Replacing residues in a minibinder against signal peptidase

The target is signal peptidase: MKFNILGLVLGFSLFSGTTFAQDISGIWQQIDDKSGAPKAVIQIRKEVNNTYTGKIIKITPRPGYTPRAQCNKCPAPYTNQAILGMDILKGLIPVNNSNNYEKGQIIDPLAGKIYSAKVKMNTAGTRLTVKAYIGVSTLGRSQTWIRQN

The starting binder is: QNPSSLSEELLENFLENMKEYLRQIMDLLKKGGGKINIKDIKEIIKEMIKDTEDFLKEFLKQQQ

Every structure and binding outcome here comes from computation rather than measurement.

Could R23I, in the first helix, cost the binder some of its grip on the target?

Result: Yes, the predicted grip loosens sharply. Binder R23 rests against G36 in a target loop, whereas the candidate has no reliable bound position. Short, branched isoleucine may lack the reach and polarity this loop calls for. The starting design remains the incumbent, the best so far and the base for the next candidate.

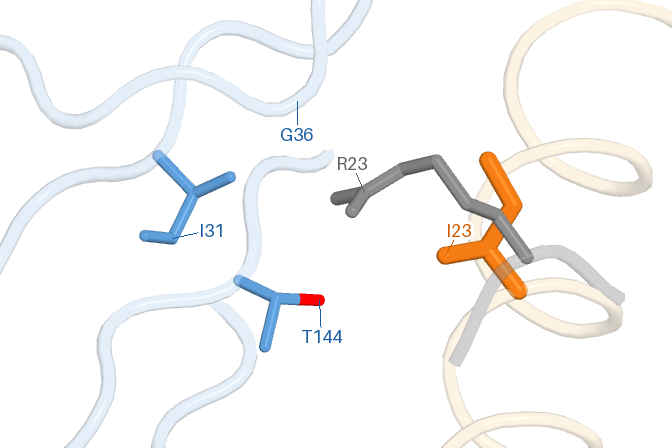
R23I, with the old side chain in gray, the new one in orange, and target I31, G36 and T144 in blue. Here and below, any dashes link polar atoms that lie close in one sampled model; a bond that most other predictions lack is treated as absent in the text.

Should E16S, also in the first helix, be considered a downgrade from the incumbent?

Result: No, it is a predicted upgrade. Serine lies against target R141 just as glutamate does. Binder N13 gains contact with target G140 and binder Q24 with target R127, though binder E47 loses its hydrogen bond to target T129. The smaller side chain may let the helix settle closer. E16S is carried forward.

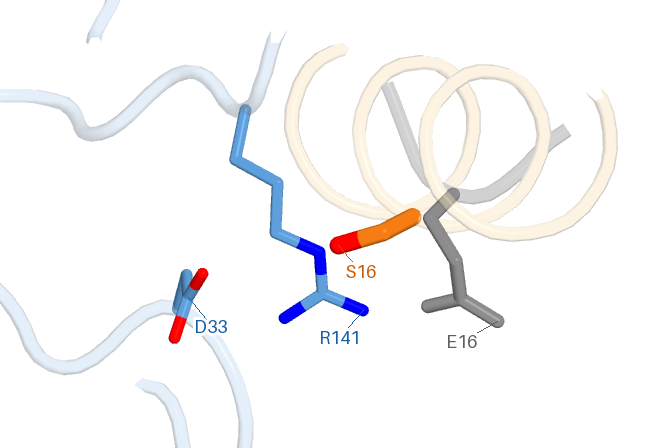
E16S beside target D33 and R141.

Is binding preserved with F14V and S16G in the first helix and E43Y in the second?

Result: No, predicted binding is greatly reduced, with no dependable placement. In the incumbent, F14 has no steady target contact, S16 touches target R141, and E43 hydrogen-bonds to target T123, backbone included. Tyrosine may fit that loop badly, and glycine may loosen the helix, but the effects cannot be separated.

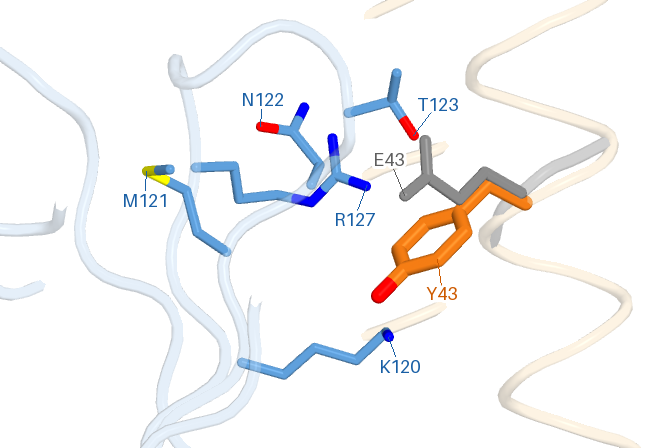
E43Y overlaid on the earlier pose, near target N122, T123 and R127.

Could F55M, in the second helix, weaken the binder's hold?

Result: No, the modelled hold becomes much tighter. Phenylalanine has no lasting target contact, while methionine reaches target L139. Hydrogen bonds also appear from binder S16, N17 and Y21 to target R141, S142 and K131, respectively, although binder N13 leaves target G140. In this sequence, at least, a flexible hydrophobic side chain may help the binder seat itself. F55M joins the incumbent.

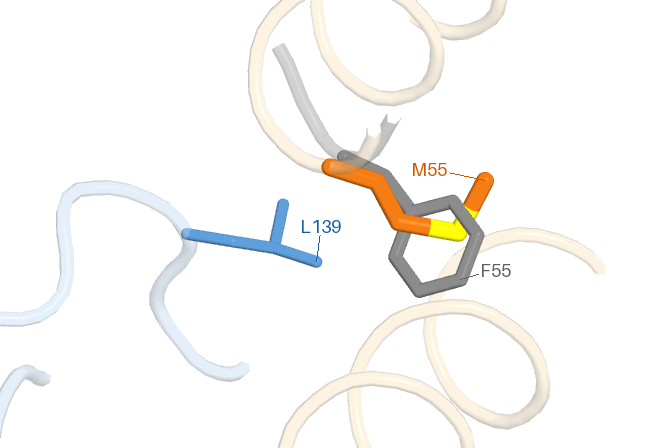
F55M beside target L139.

Is a candidate with Q24R in the first helix and E43D and I44V in the second a step down?

Result: Yes, a large predicted step down, with no convincing complex. The incumbent's Q24 and I44 both lean on target R127, and its E43 bonds to target T123. The new arginine could repel target R127, while aspartate and valine could fall short of their partners. Any of these might be responsible.

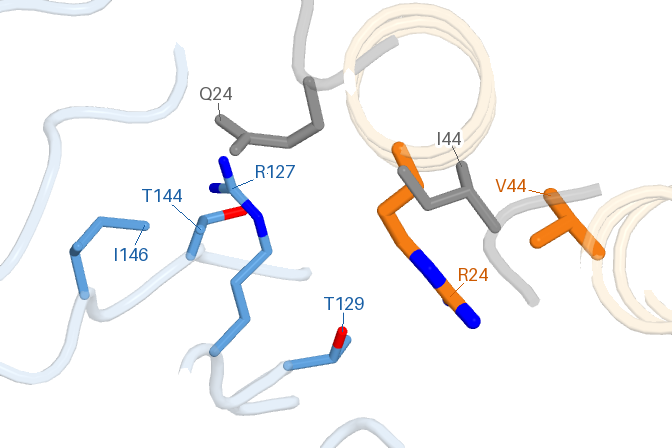
Q24R and I44V near target R127, T129 and T144.

Does binding survive E47T in the second helix?

Result: No, computed binding falls steeply, and the binder's position becomes uncertain. Binder E47 forms a salt bridge with target R127 and, in this incumbent, a hydrogen bond with target T129. Threonine is shorter and uncharged, so it probably cannot stand in on this basic patch.

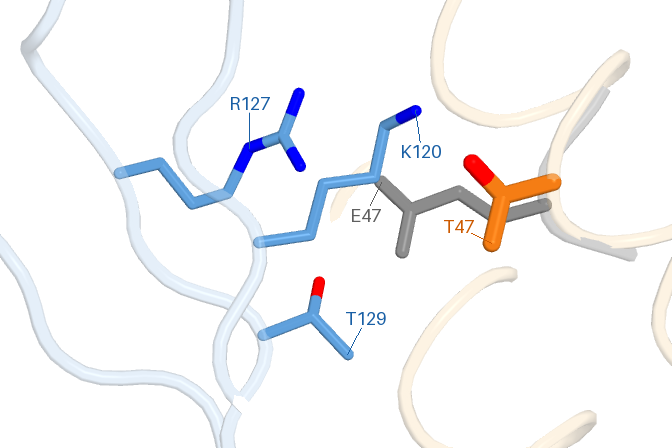
E47T overlaid on the earlier pose, near target K120, R127 and T129.

Could I44L, in the second helix, cost the binder some grip?

Result: No, the predicted grip stays about as before. Leucine rests on target R127 as isoleucine does, suggesting that either hydrophobic shape suits the arginine's long stem. With no clear gain, the incumbent keeps I44.

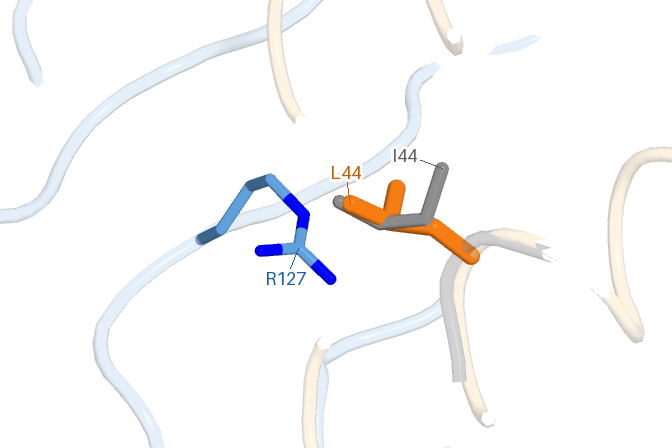
I44L beside target R127.

Do R23G and Q24M in the first helix, with K61Q in the second, amount to a downgrade?

Result: Yes, a severe predicted downgrade, without a trustworthy pose. Binder R23 bonds to the backbone of target D33, binder Q24 lies against target R127 and T144, and binder K61 only grazes target T138. Losing the arginine is a plausible cause, given R23I, but this candidate does not isolate it.

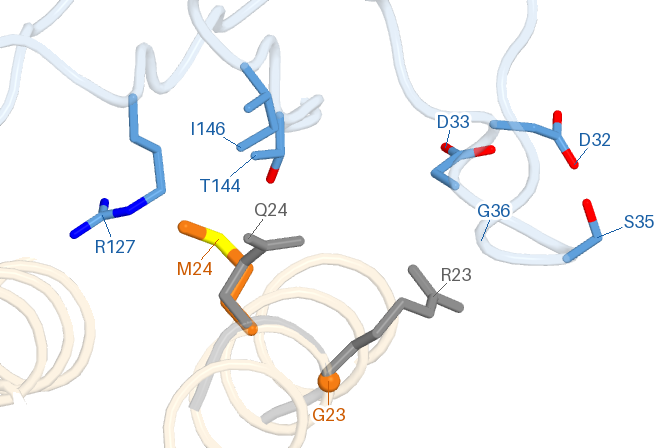
Q24M and R23G overlaid on the earlier pose, near target D33, G36, R127 and T144.

Is binding preserved with N13S in the first helix?

Result: Yes, predicted binding is essentially preserved. Asparagine hydrogen-bonds to target R141, whereas serine only brushes target L139, G140 and R141. Binder E58 also loses a hydrogen bond to target T138. These bonds appear dispensable here, though the incumbent retains N13.

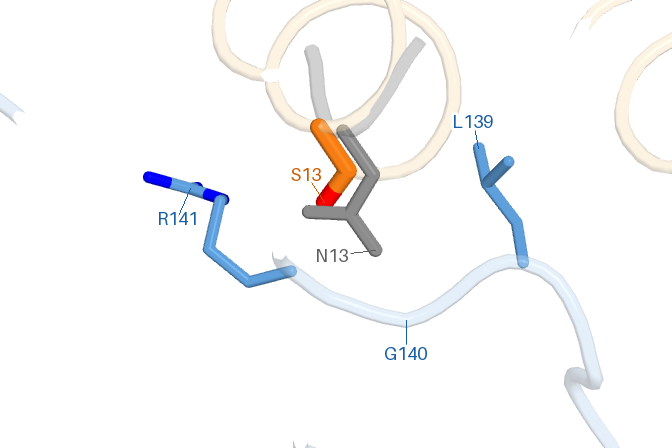
N13S beside target L139, G140 and R141.

Could L10V, F14I and Y21E, all in the first helix, loosen the grip?

Result: Yes, the modelled grip loosens greatly, and no clear docking emerges. The incumbent's L10 and F14 sit against target L139, and its Y21 hydrogen-bonds to target K131. Valine and isoleucine are less at home in helices and may cover the target leucine poorly, but Y21E could also contribute.

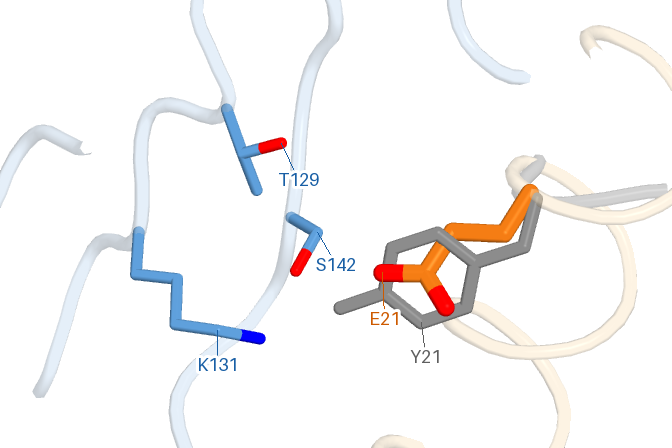
Y21E overlaid on the earlier pose, near target T129, K131 and S142.

Should D40R, in the second helix, count as a downgrade?

Result: Yes, a major one in the prediction, which finds no secure placement. Binder D40 hydrogen-bonds to target N122 and forms a salt bridge with target R127. Reversing the charge likely turns that attraction into repulsion.

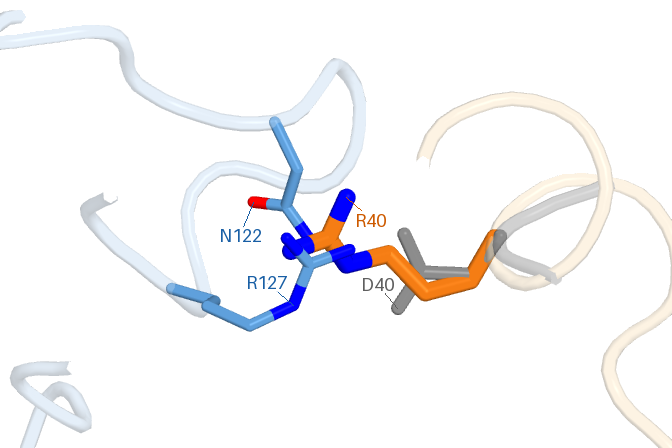
D40R overlaid on the earlier pose, near target N122 and R127.

Does binding hold up with L10R in the first helix?

Result: No, it is predicted to drop sharply, leaving the bound arrangement unresolved. Binder L10 makes a hydrophobic contact with target L139. Arginine brings a charge that the target leucine cannot satisfy, which probably makes it costly to bury.

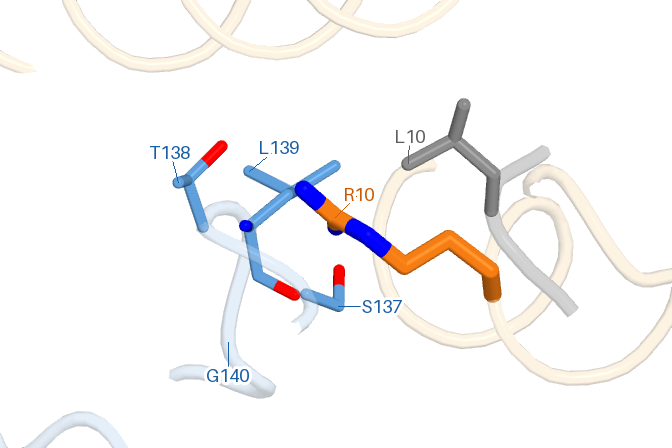
L10R overlaid on the earlier pose, near target T138 and L139.

Could E20M in the first helix, with I36E and I49E in the second, cost the binder some grip?

Result: No, the predicted grip tightens. Binder E20 hydrogen-bonds to target T144, while methionine lies along the same strand at target S142 and Q143. Binder Q24 gains hydrogen bonds to target R127 and T144. In exchange, binder N17 loses a bond to target S142, and binder Y21 and D51 lose their links to target K131.

Binder positions 36 and 49 have no steady target contact before or after. Methionine's fit along the strand is thus a tempting explanation, but the gain belongs to the group, and all three replacements are carried forward.

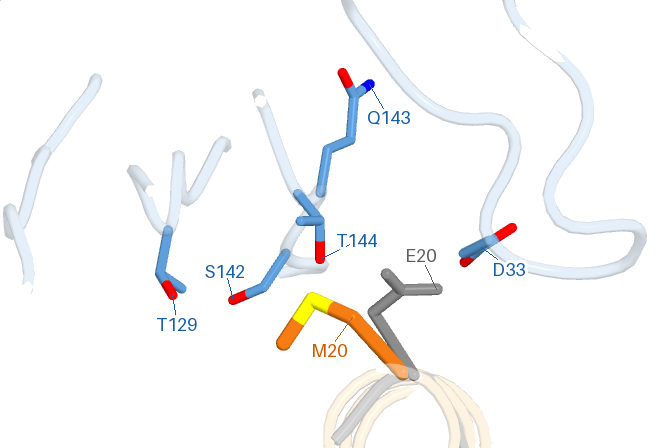
E20M beside target S142, Q143 and T144.

Is S5P, at the start of the first helix, a step down from the incumbent?

Result: No, it is computed to be essentially a lateral move. Neither residue keeps contact with the target, and proline is often tolerated where a helix begins. The incumbent keeps S5.

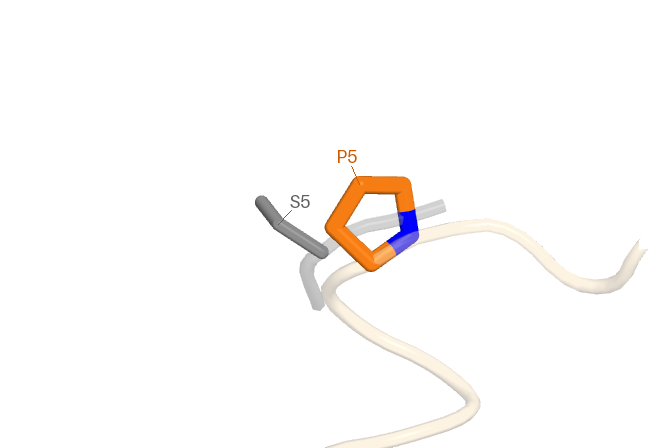
S5P, with no target residue close enough to draw.

Is binding preserved with D54E in the second helix?

Result: Yes, modelled binding is about the same. Both acids only skim target T138, so the extra length seems to matter little. Binder E43 picks up contact with target N122, but the replacement is not kept.

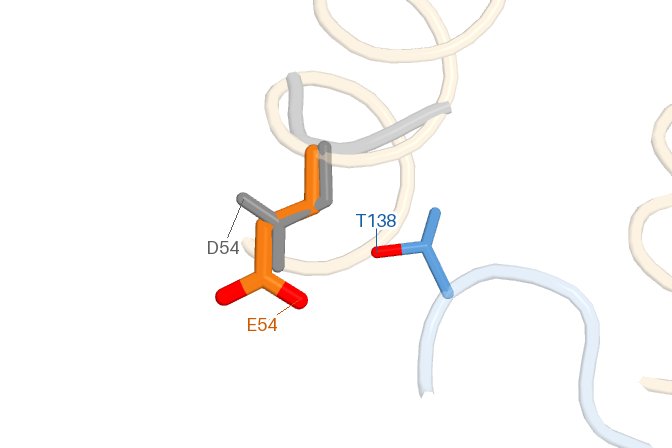
D54E beside target T138.

Could L10Q and M20F in the first helix, plus E43S in the second, weaken the hold?

Result: Yes, the expected hold is far weaker, with no credible bound pose. The incumbent's L10 meets target T138 and L139, its M20 meets target S142 and Q143, and its E43 bonds to target T123. Glutamine's polarity, phenylalanine's rigid bulk and serine's short reach could each disturb a different part of the interface.

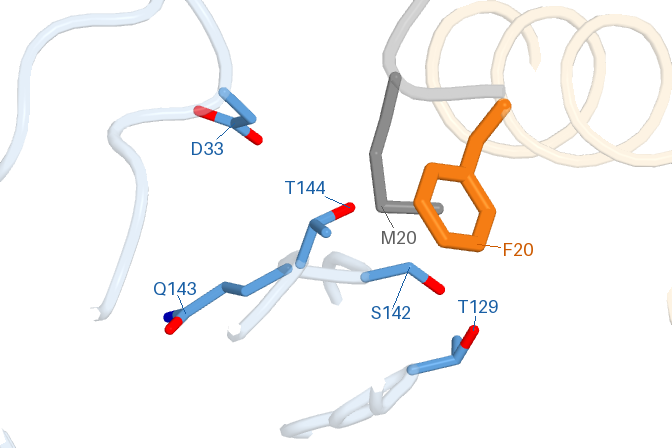
M20F near target S142, Q143 and T144.

Are E9I in the first helix, G33L in the binder's loop and K39Q in the second helix together a downgrade?

Result: No, the prediction is a sideways move. Binder position 9 loses a faint touch on target L139, and the other two make no steady contact either way. Elsewhere, binder K19 bonds to the backbone of target K34 and binder E47 pairs with target R127, while binder Q24 loses its bonds to target R127 and T144. These shifts may cancel, and the incumbent stands.

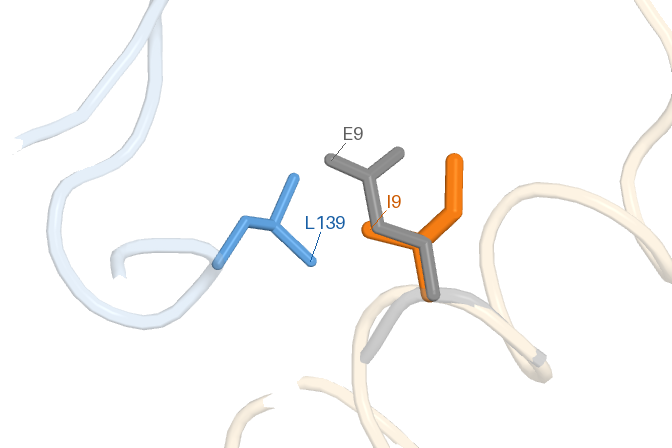
E9I beside target L139.

Does binding survive K39Q, D54E and M55F, all in the second helix?

Result: Yes, predicted binding is essentially preserved. Binder M55 by now only grazes target T138, and phenylalanine has no steady contact, nor does either residue at binder position 39. Binder E54 settles against target T138, and binder E47 bonds to target R127 and T129 as binder Q24 loses its hydrogen bonds. Methionine's earlier benefit may depend on context, or the accompanying replacements may compensate. The incumbent is unchanged.

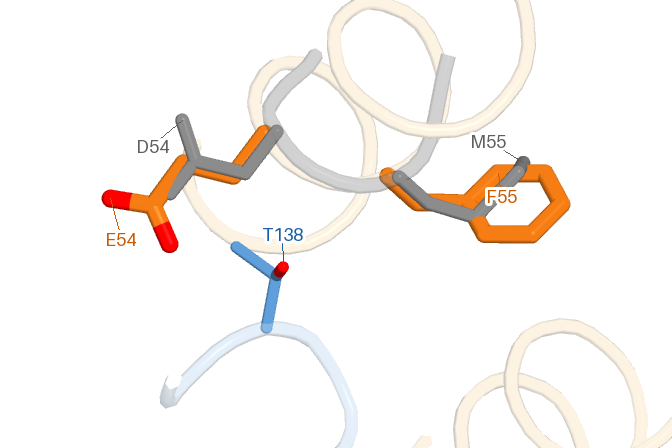
D54E and M55F near target T138.

Could N17F, in the first helix, cost the binder some of its grip?

Result: Yes, the predicted grip loosens greatly. Asparagine hydrogen-bonds to the backbone of target G140 and S142. Phenylalanine covers the same stretch but cannot make those bonds, and binder N13 and S16 lose theirs to target R141. New contacts, including a salt bridge from binder E47 to target R127, apparently cannot make up for backbone left without a polar partner. N17 stays.

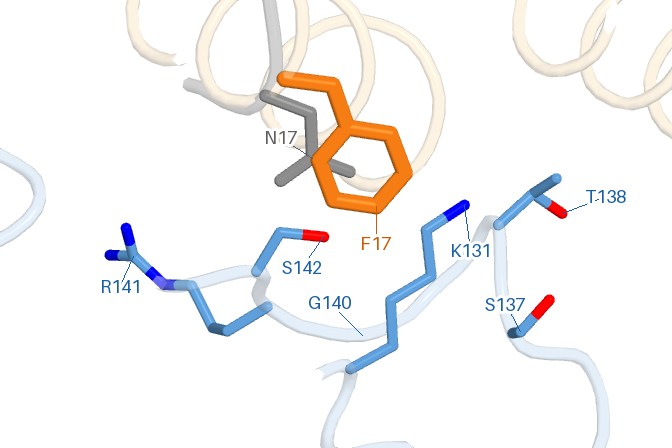
N17F beside target G140, R141 and S142.

The best design overall carries E16S, E20M, I36E, I49E and F55M, and is predicted to bind far better than the start, with a confidently modelled interface.

Its sequence is: QNPSSLSEELLENFLSNMKMYLRQIMDLLKKGGGKENIKDIKEIIKEMEKDTEDMLKEFLKQQQ

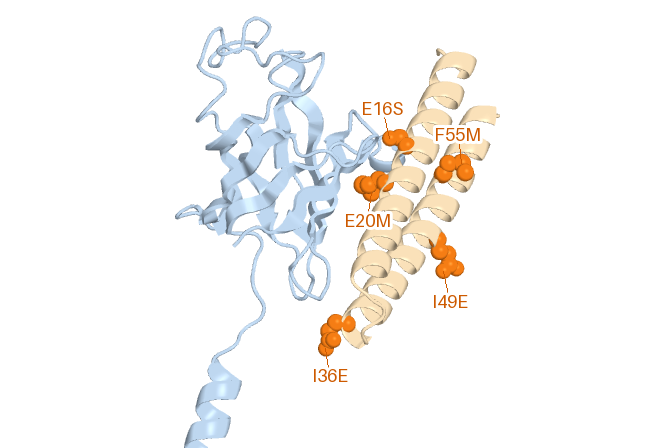
The final complex, with the target in pale blue, the binder in pale orange, and side chains that differ from the start as orange spheres.

Along the binder's first helix, the predictions favor leucine at position 10 against target L139, asparagine at 17 to bond with the backbone of target G140 and S142, and arginine at 23 to reach the target loop from D33 to G36. Small, polar serine is preferred to glutamate at binder position 16, beside target R141. Binder M20 and Q24 appear to suit the target strand from S142 to T144, though the evidence comes only from grouped replacements.

On the second helix, they favor acids at binder positions 40 and 47, facing the basic patch at target R127 and K120, with isoleucine or leucine between them at 44. Binder E43 bonds to target T123 and looks worth keeping, although it is never replaced alone. Methionine at binder position 55 helps greatly in one setting but is dispensable in another.

The clearest things to avoid, by these predictions, are a positive charge at binder position 10 or 40, a short neutral residue at 47, and a hydrophobic side chain at 17 or 23, where the target's backbone offers hydrogen bonds.